Antibody Fv design against Sporosarcina pasteurii urease subunit gamma

The target is urease subunit gamma from Sporosarcina pasteurii.

Target sequence: MHLNPAEKEKLQIFLASELLLRRKARGLKLNYPEAVAIITSFIMEGARDGKTVAMLMEEGKHVLTRDDVMEGVPEMIDDIQAEATFPDGTKLVTVHNPIS

Starting Fv, with each chain numbered sequentially: VH: QVQLVESGGGVVRPGRSLRLSCAASGFTFSDYKMNWVRQAPGKGLEWVAYIRGDRSEKYYRDSVKGRFTISRDDSKNTLYLQMNSLRTEDTAVYYCARTGKVKYPFVTLSSGMDVWGLGTTVTVSS VL: DIVMTQSPLSLSVTPGEPASISCRSSQSLQLSDGIYLLDWYLQKPGHSPQLLIYLASNRASGVPDRFSGSGSGTEYTLKISRVEAEDVGVYYCMQTFGSSYTFGQGTKLEIK

This is the structural model for those sequences.
């Protein structure tokens, strides 16, 4: 199976997110790249599940709480954005202030 | 051109109140984290407070908690600092500052305070 | 609160010579691999502060390449490869790791 660079990156984000959700369930606090991976994966999977851009932008703000992440992470991340594939095409989804 | 202009400074007695304003122009104000930083005469810089963009979450240095309130009105592109129960140690030049951004493919991060106003002077003396 | 300690507090430099200012934090400022929540500012006499370096090592827009930042963990350094007369002022480091930001005491740079 040969994946192009974009397909490899999406697979890596998904796999990282699945492992990190298991770590979060054990009470481990997430660092900056881990938080980004989880929320990015939420966007891409939600689009495939048929959620709208508006739903993903709002729901993405509730994927992680301040208690899920290391100190400093919520304040550092202004936006998380991903191109996601929807039934009607590829669209950019931006989640503003994703961790409160 | 990106610009921040502070106003509302003055001379007041201890225990009184002042409200500082910072007018912003040249950028989408609601997208940026905003700060107040002060500098007592002949002293170093001291961070006072910041407020996040459209969520309006607020953080303060311990010595001003309960006395100062940072706020913003995004429709007027204006940052505020309400200063109550002023003390002589609050005497300083107060700067308004914008936290900058750096964009990466999946994330936009906060950078340093990349735009500063000229400051407004607050003097608290009997 | 995270305590930021600068050294030296005062520095007198001959024009054209290098200068180095250090900043130590009471705890690590590392958010992740390669990301350190430490900024550097310059306040020239009679002016507002200006950003020089963000995230330990990134030059702000318009800052000359003679300025560089480095460090990790609890130790950070600002270097000026060749000091010019316009570099006179007070240099501050600042941490943004905690929810309460703190500056160092400042380092005054003067020309000999």
């Amino acid at each position: 199976m040969h994946l192009n660079p974009a397909e490899k990156e999406k697979l890596q984000i998904f796999l990282a997110s699945e492992l990190l959700l298991r770590r979060k369930a054990r009470g481990l606090k997430l660092n900056y790249p881990e938080a980004v991976a989880i929320i990015t994966s939420f966007i891409m999977e939600g689009a495939r599940d048929g959620k709208t851009v508006a739903m993903l932008m709002e729901e993405g703000k509730h994927v992680l709480t301040r208690d899920d992440v290391m100190e400093g992470v919520p304040e550092m991340i202004d936006d998380i954005q991903a191109e996601a594939t929807f039934p009607d095409g590829t669209k950019l989804v931006t989640v503003h202030n994703p961790i409160s | 051109q990106v610009q921040l202009v502070e106003s509302g400074g003055g001379v007041v007695r201890p225990g009184r109140s002042l409200r500082l304003s910072c007018a912003a122009s040249g950028f989408t104000f609601s997208d940026y984290k905003m700060n107040w930083v002060r500098q007592a005469p002949g002293k170093g810089l001291e961070w006072v407070a910041y407020i996040r963009g459209d969520r309006s979450e607020k953080y303060y240095r311990d010595s001003v908690k309960g006395r100062f309130t940072i706020s913003r009105d995004d429709s007027k592109n204006t940052l505020y600092l309400q200063m109550n129960s002023l003390r002589t140690e609050d005497t300083a030049v107060y700067y308004c500052a914008r936290t900058g951004k750096v964009k990466y493919p999946f994330v936009t991060l906060s950078s340093g305070m990349d735009v500063w106003g000229l400051g407004t002077t607050v003097t608290v003396s009997s | 609160d995270i305590v930021m300690t600068q050294s030296p507090l005062s520095l007198s430099v001959t024009p054209g010579e290098p200068a180095s200012i250090s900043c130590r934090s009471s705890q690590s400022l590392q958010l992740s691999d390669g990301i350190y929540l430490l900024d550097w500012y310059l306040q020239k006499p009679g002016h507002s502060p200006q950003l020089l370096i963000y995230l330990a090592s990134n030059r702000a827009s318009g800052v000359p390449d003679r300025f560089s930042g480095s460090g990790s963990g609890t130790e950070y350094t600002l270097k000026i490869s060749r000091v010019e007369a316009e570099d006179v002022g007070v240099y501050y480091c600042m941490q943004t790791f905690g929810s309460s930001y703190t500056f160092g005491q400042g380092t005054k740079l003067e020309i000999k």

All structures and binding effects described here are computed, and none has been measured.

The first mutant combines heavy p.Lys103His with light p.Ile35Phe. Heavy Lys103 only grazes target Gln81, and light Ile35 rests against target Tyr32. Following these mutations, the target is predicted to be bound less well than by the starting design, which remains the baseline. Light Phe35 reaches target Met76 as well as Tyr32, while heavy His103 makes no lasting contact. Hydrogen bonds from heavy Arg52 to target Asn97 and from heavy Tyr59 to target Glu75 disappear, but neither mutation can be singled out as the cause.

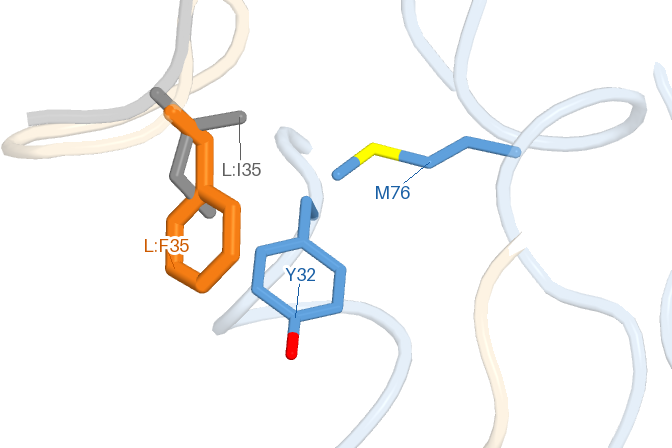
Light p.Ile35Phe beside target Tyr32 and Met76, with the old side chain in gray, the new one in orange and target residues in blue. Throughout, dashed lines are the polar contacts of just the one model drawn; the discussion ignores those that don't recur across predictions.

The next mutant carries heavy p.Pro105Val and heavy p.Val107Lys, both in CDR-H3. Pro105 brushes target Gln81, and Val107 sits against target Tyr32, Val36 and Ile77. The pair greatly weakens predicted binding and is dropped. The mutant cannot be placed reliably on the target, so its contacts are unknown. Burying a lysine charge in a hydrophobic patch is a plausible cost, and losing the proline may also loosen the loop.

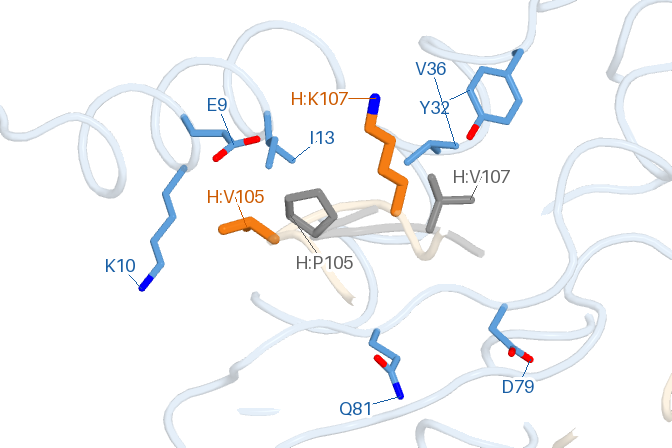
Heavy p.Pro105Val and p.Val107Lys among target residues including Tyr32, Val36 and Gln81.

Heavy p.Thr108Ser removes a methyl group from a CDR-H3 residue that lies against target Asp78 and Asp79 and hydrogen bonds to both, backbone to backbone. The short version: likely no change in binding, and the baseline keeps threonine. Ser108 gives up the packing against target Asp78 but retains the backbone bonds, which probably matter more here than the methyl does.

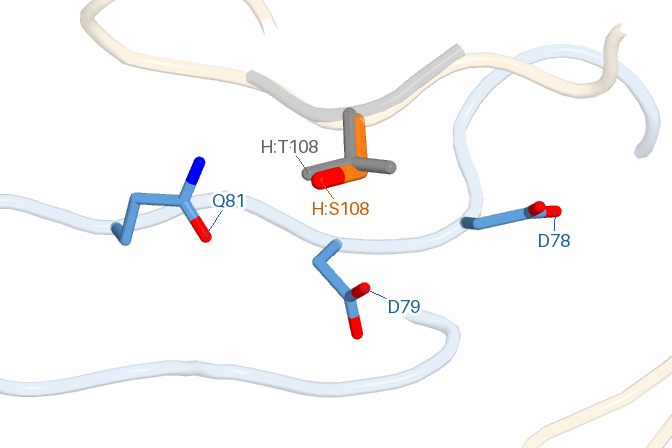
Heavy p.Thr108Ser with target Asp78, Asp79 and Gln81.

Heavy p.Val107Ser comes together with light p.Leu31Ile in CDR-L1. Heavy Val107 touches target Tyr32, Val36 and Ile77, while light Leu31 touches target Tyr32, Val73 and Met76. With both mutations, the target is expected to be bound better, and this mutant becomes the baseline. Heavy Ser107 hydrogen bonds to target Tyr32, and light Ile31 settles against target Gly72, Val73 and Met76. A small hydroxyl may suit the polar edge of the tyrosine, or isoleucine may fit the target loop more closely; their contributions cannot be separated.

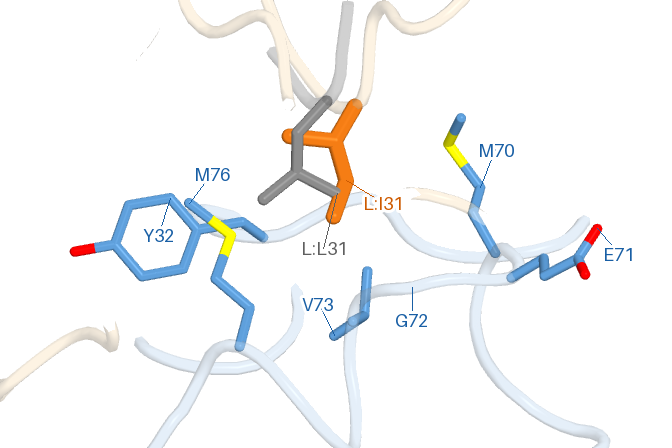
Light p.Leu31Ile with target Tyr32, Met70, Glu71, Gly72, Val73 and Met76.

Light p.Ser99Thr alters a CDR-L3 residue that has no stable contact with the target. The mutation leaves predicted binding about the same and is not kept. Thr99 only skims target Arg66, Glu71 and Glu75, so the added methyl probably buries too little surface to matter.

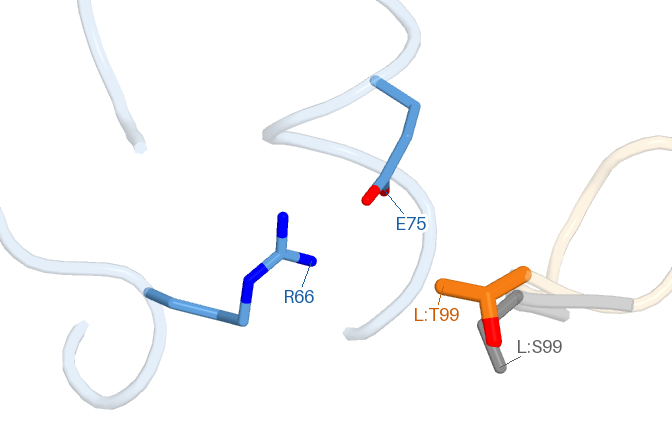
Light p.Ser99Thr with target Arg66 and Glu75.

Heavy p.Leu109Met puts an unbranched side chain in CDR-H3, where leucine nestles against target Tyr32, Met76 and Ile77. In short, binding is predicted to be worse, and the baseline stands. Met109 keeps target Tyr32 and Met76 but loses Ile77, and light Ile35 comes away from target Tyr32. Flexible methionine may hold this hydrophobic cluster together less well than a branched residue.

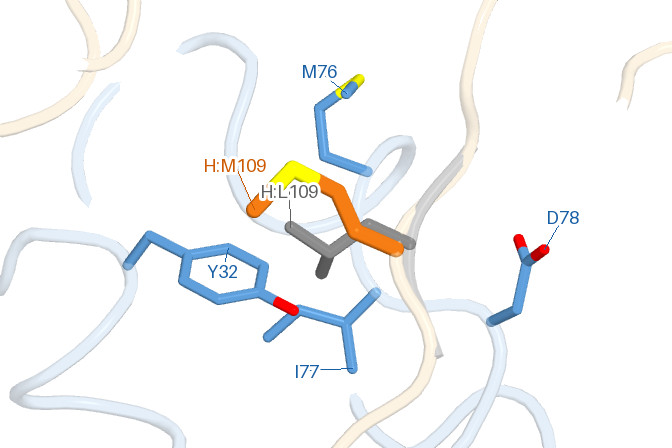
Heavy p.Leu109Met with target Tyr32, Met76, Ile77 and Asp78.

Heavy p.Leu109Ile replaces the same leucine, this time alongside heavy p.Gly53Ala, at a CDR-H2 position with no regular target contact. Following these mutations, the target is predicted to be bound better than by the baseline, and both are carried forward. Ala53 still has no steady partner, and Ile109 touches target Tyr32 and Met76. Isoleucine loses target Ile77 just as methionine does, so these contacts do not explain the gain. Either beta branching or the removal of a flexible glycine could be steadying a loop.

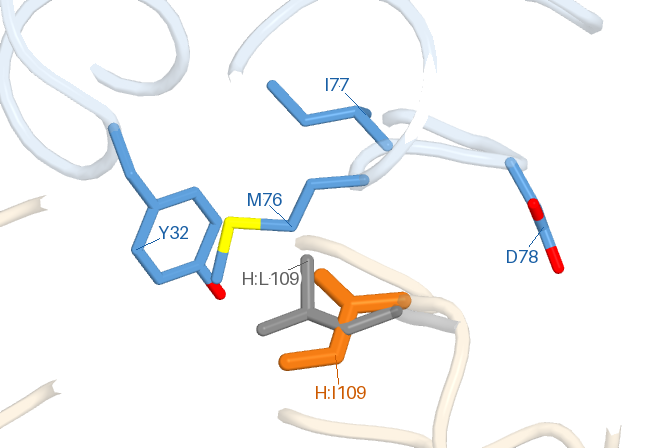
Heavy p.Leu109Ile with target Tyr32, Met76, Ile77 and Asp78.

Heavy p.Asp54Tyr replaces a CDR-H2 aspartate that touches and hydrogen bonds to target Asn97. The mutation strengthens modelled binding and joins the baseline. Tyr54 lies against target His96, and the backbone of heavy Ala53 now bonds to target Asn97, although heavy Arg52 loses its own bond to that residue. The likely benefit is an aromatic ring packed against histidine while the asparagine still has a partner.

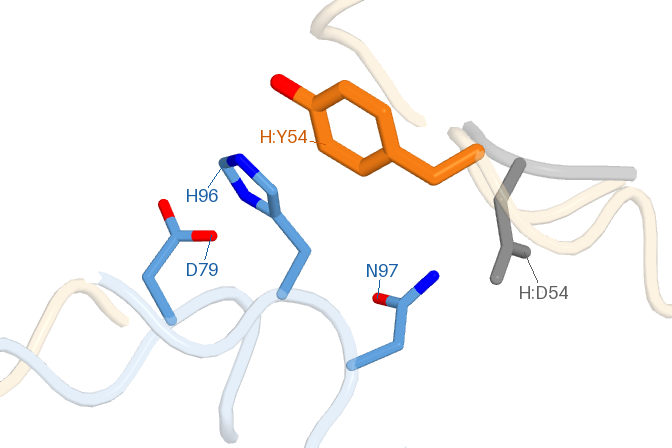
Heavy p.Asp54Tyr with target Asp79, His96 and Asn97.

Light p.Gly98Arg adds a long, positive side chain to CDR-L3, where glycine makes only faint contact with target Glu71. The short version: likely no change in binding, so glycine stays. Arg98 lies along target Glu71 and forms a salt bridge with it. The cost of stripping water from both charges and ordering the arginine may cancel what the bridge provides.

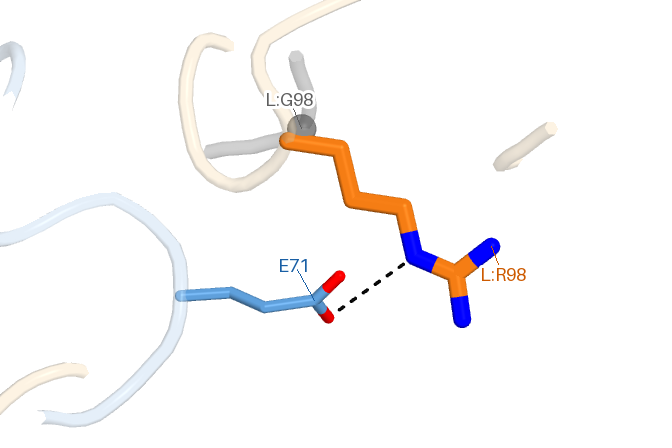
Light p.Gly98Arg with target Glu71.

Another mutant pairs heavy p.Tyr54Glu with heavy p.Thr108Ser. Tyr54 rests on target His96, while Thr108 pairs with the backbone of target Asp78 and Asp79 and, in this baseline, hydrogen bonds to target Gln81. After these mutations, the target is expected to be bound far less well, and neither is kept. Glu54 still touches target His96, and Ser108 keeps the backbone pairing but trades the Gln81 bond for bonds to target Asp79. Since serine alone makes little difference in the starting design, suspicion falls on glutamate, which replaces the ring with a negative charge. The baseline has changed since that comparison, however, so serine may contribute.

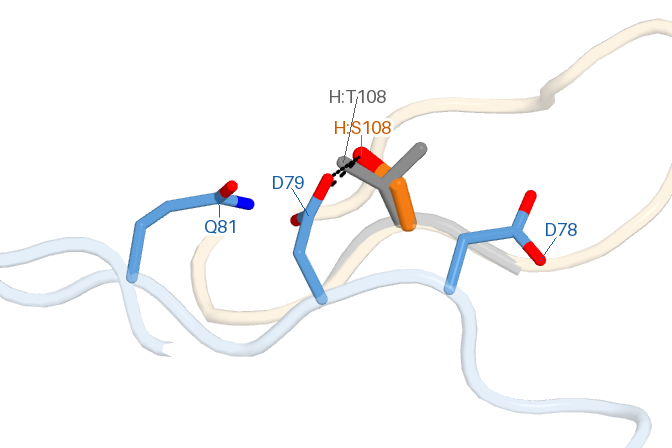
Heavy p.Thr108Ser beside target Asp78, Asp79 and Gln81.

Heavy p.Phe106Leu removes a CDR-H3 ring that sits against Glu9, Ile13 and Thr40 on the target's helices. It slightly weakens predicted binding, and the baseline keeps phenylalanine. Leu106 preserves the backbone bond to target Gln81 and touches target Val36 and Thr40, but no longer reaches Glu9 or Ile13. The smaller side chain seems to fill this site only partly.

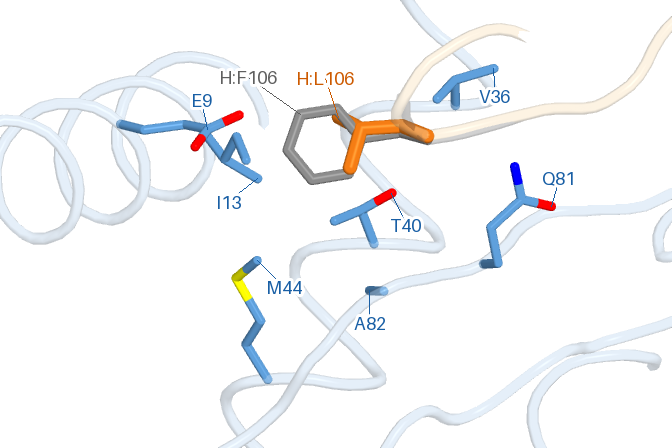
Heavy p.Phe106Leu with target residues including Glu9, Ile13, Val36 and Thr40.

Heavy p.Phe106Tyr adds a hydroxyl to that same ring, next to target Glu9, Ile13 and Thr40. In brief, the prediction is better binding, and the mutant becomes the baseline. Tyr106 retains the earlier contacts, hydrogen bonds to target Glu9 and also meets target Met44 and Ala82. Tyrosine probably suits this mixed site because its ring covers the nonpolar surface while its hydroxyl serves the glutamate.

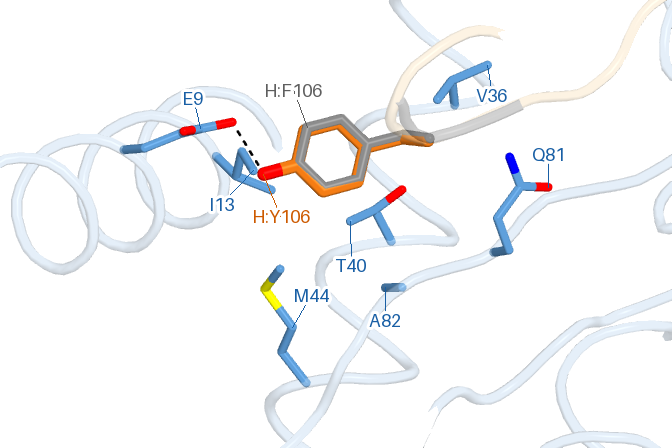
Heavy p.Phe106Tyr with target residues including Glu9, Ile13, Thr40, Met44 and Ala82.

Light p.Phe97Val shrinks a CDR-L3 residue that leans on target Glu71. Following this mutation, the target is predicted to be bound about as well as by the baseline, which is retained. Val97 still touches target Glu71 and gains a main-chain hydrogen bond with target Gly72. The ring may contribute little, or the new bond may make up for its loss.

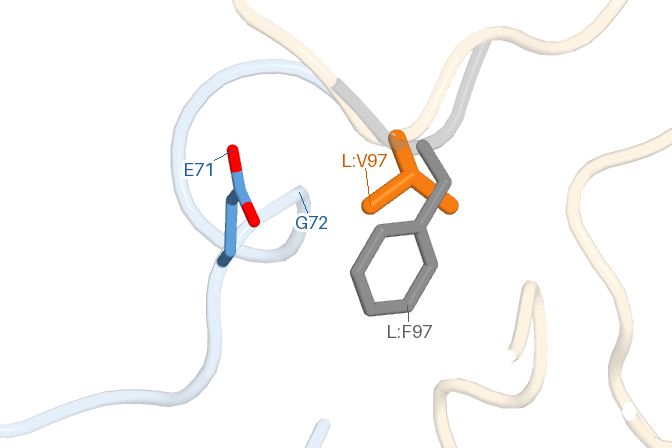
Light p.Phe97Val with target Glu71 and Gly72.

Heavy p.Tyr106Leu is combined with heavy p.Ile109Leu. Tyr106 bonds to target Glu9 and contacts Ile13, Thr40, Met44 and Ala82, while Ile109 sits on target Tyr32 and Met76. Together the mutations sharply weaken computed binding and are discarded. Leu106 keeps its backbone bond to target Gln81 but packs only against target Val36, and Leu109 regains target Ile77. Losing the ring and hydroxyl probably accounts for much of the drop, in line with the single mutants at heavy position 106, though the change at 109 may add to it.

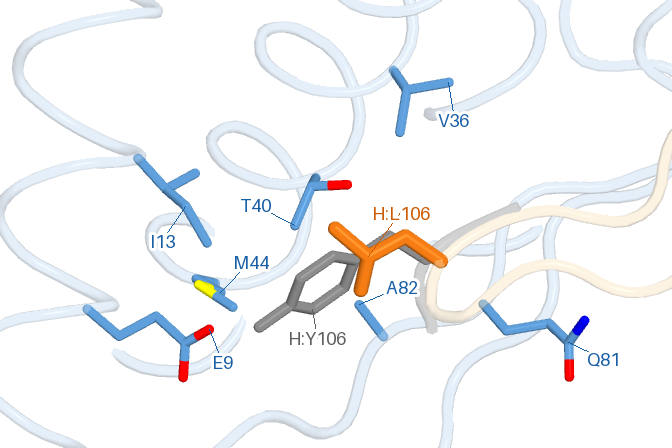
Heavy p.Tyr106Leu with target residues including Glu9, Val36, Met44 and Gln81.

The best design overall is the baseline reached with heavy p.Phe106Tyr. It also carries heavy p.Gly53Ala, p.Asp54Tyr, p.Val107Ser and p.Leu109Ile, plus light p.Leu31Ile. It is predicted to bind far better than the starting Fv, and its interface is modelled with confidence.

Final Fv: VH: QVQLVESGGGVVRPGRSLRLSCAASGFTFSDYKMNWVRQAPGKGLEWVAYIRAYRSEKYYRDSVKGRFTISRDDSKNTLYLQMNSLRTEDTAVYYCARTGKVKYPYSTISSGMDVWGLGTTVTVSS VL: DIVMTQSPLSLSVTPGEPASISCRSSQSLQISDGIYLLDWYLQKPGHSPQLLIYLASNRASGVPDRFSGSGSGTEYTLKISRVEAEDVGVYYCMQTFGSSYTFGQGTKLEIK

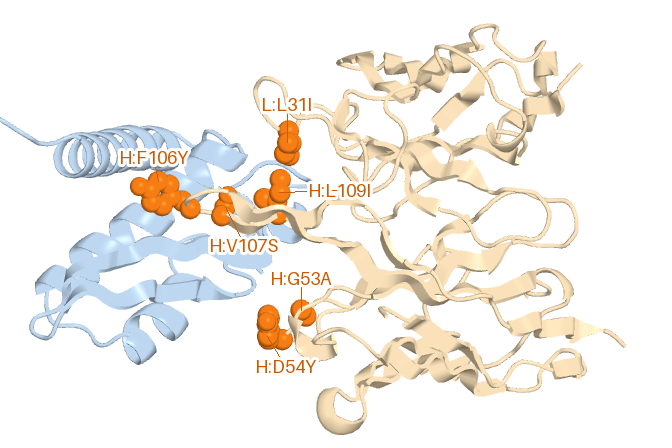
The whole final complex, with the target in pale blue, the binder in pale orange and side chains that differ from the start as orange spheres.

The predictions favor a binder whose heavy CDR-H3 runs along the target from Met76 to Gln81, held by backbone hydrogen bonds from heavy positions 106, 108 and 110. At heavy 106 they prefer tyrosine, which bonds to target Glu9, over phenylalanine, with leucine slightly further behind. At heavy 54 they prefer an aromatic ring against target His96 to an acidic residue. Around target Tyr32 and Met76, they favor branched hydrophobic side chains at heavy 109 and light 31 and a small, uncharged one at heavy 107, although the final residues at these positions, like heavy Ala53, are supported only by paired mutations.

The predictions argue against methionine at heavy 109, against removing either tyrosine ring at heavy 54 or 106, and against lysine at heavy 107 combined with loss of heavy Pro105. Light Phe35 paired with heavy His103 is also disfavored. The light CDR-L3 mutations near target Glu71 bring no predicted gain, even when they add a salt bridge or a backbone hydrogen bond.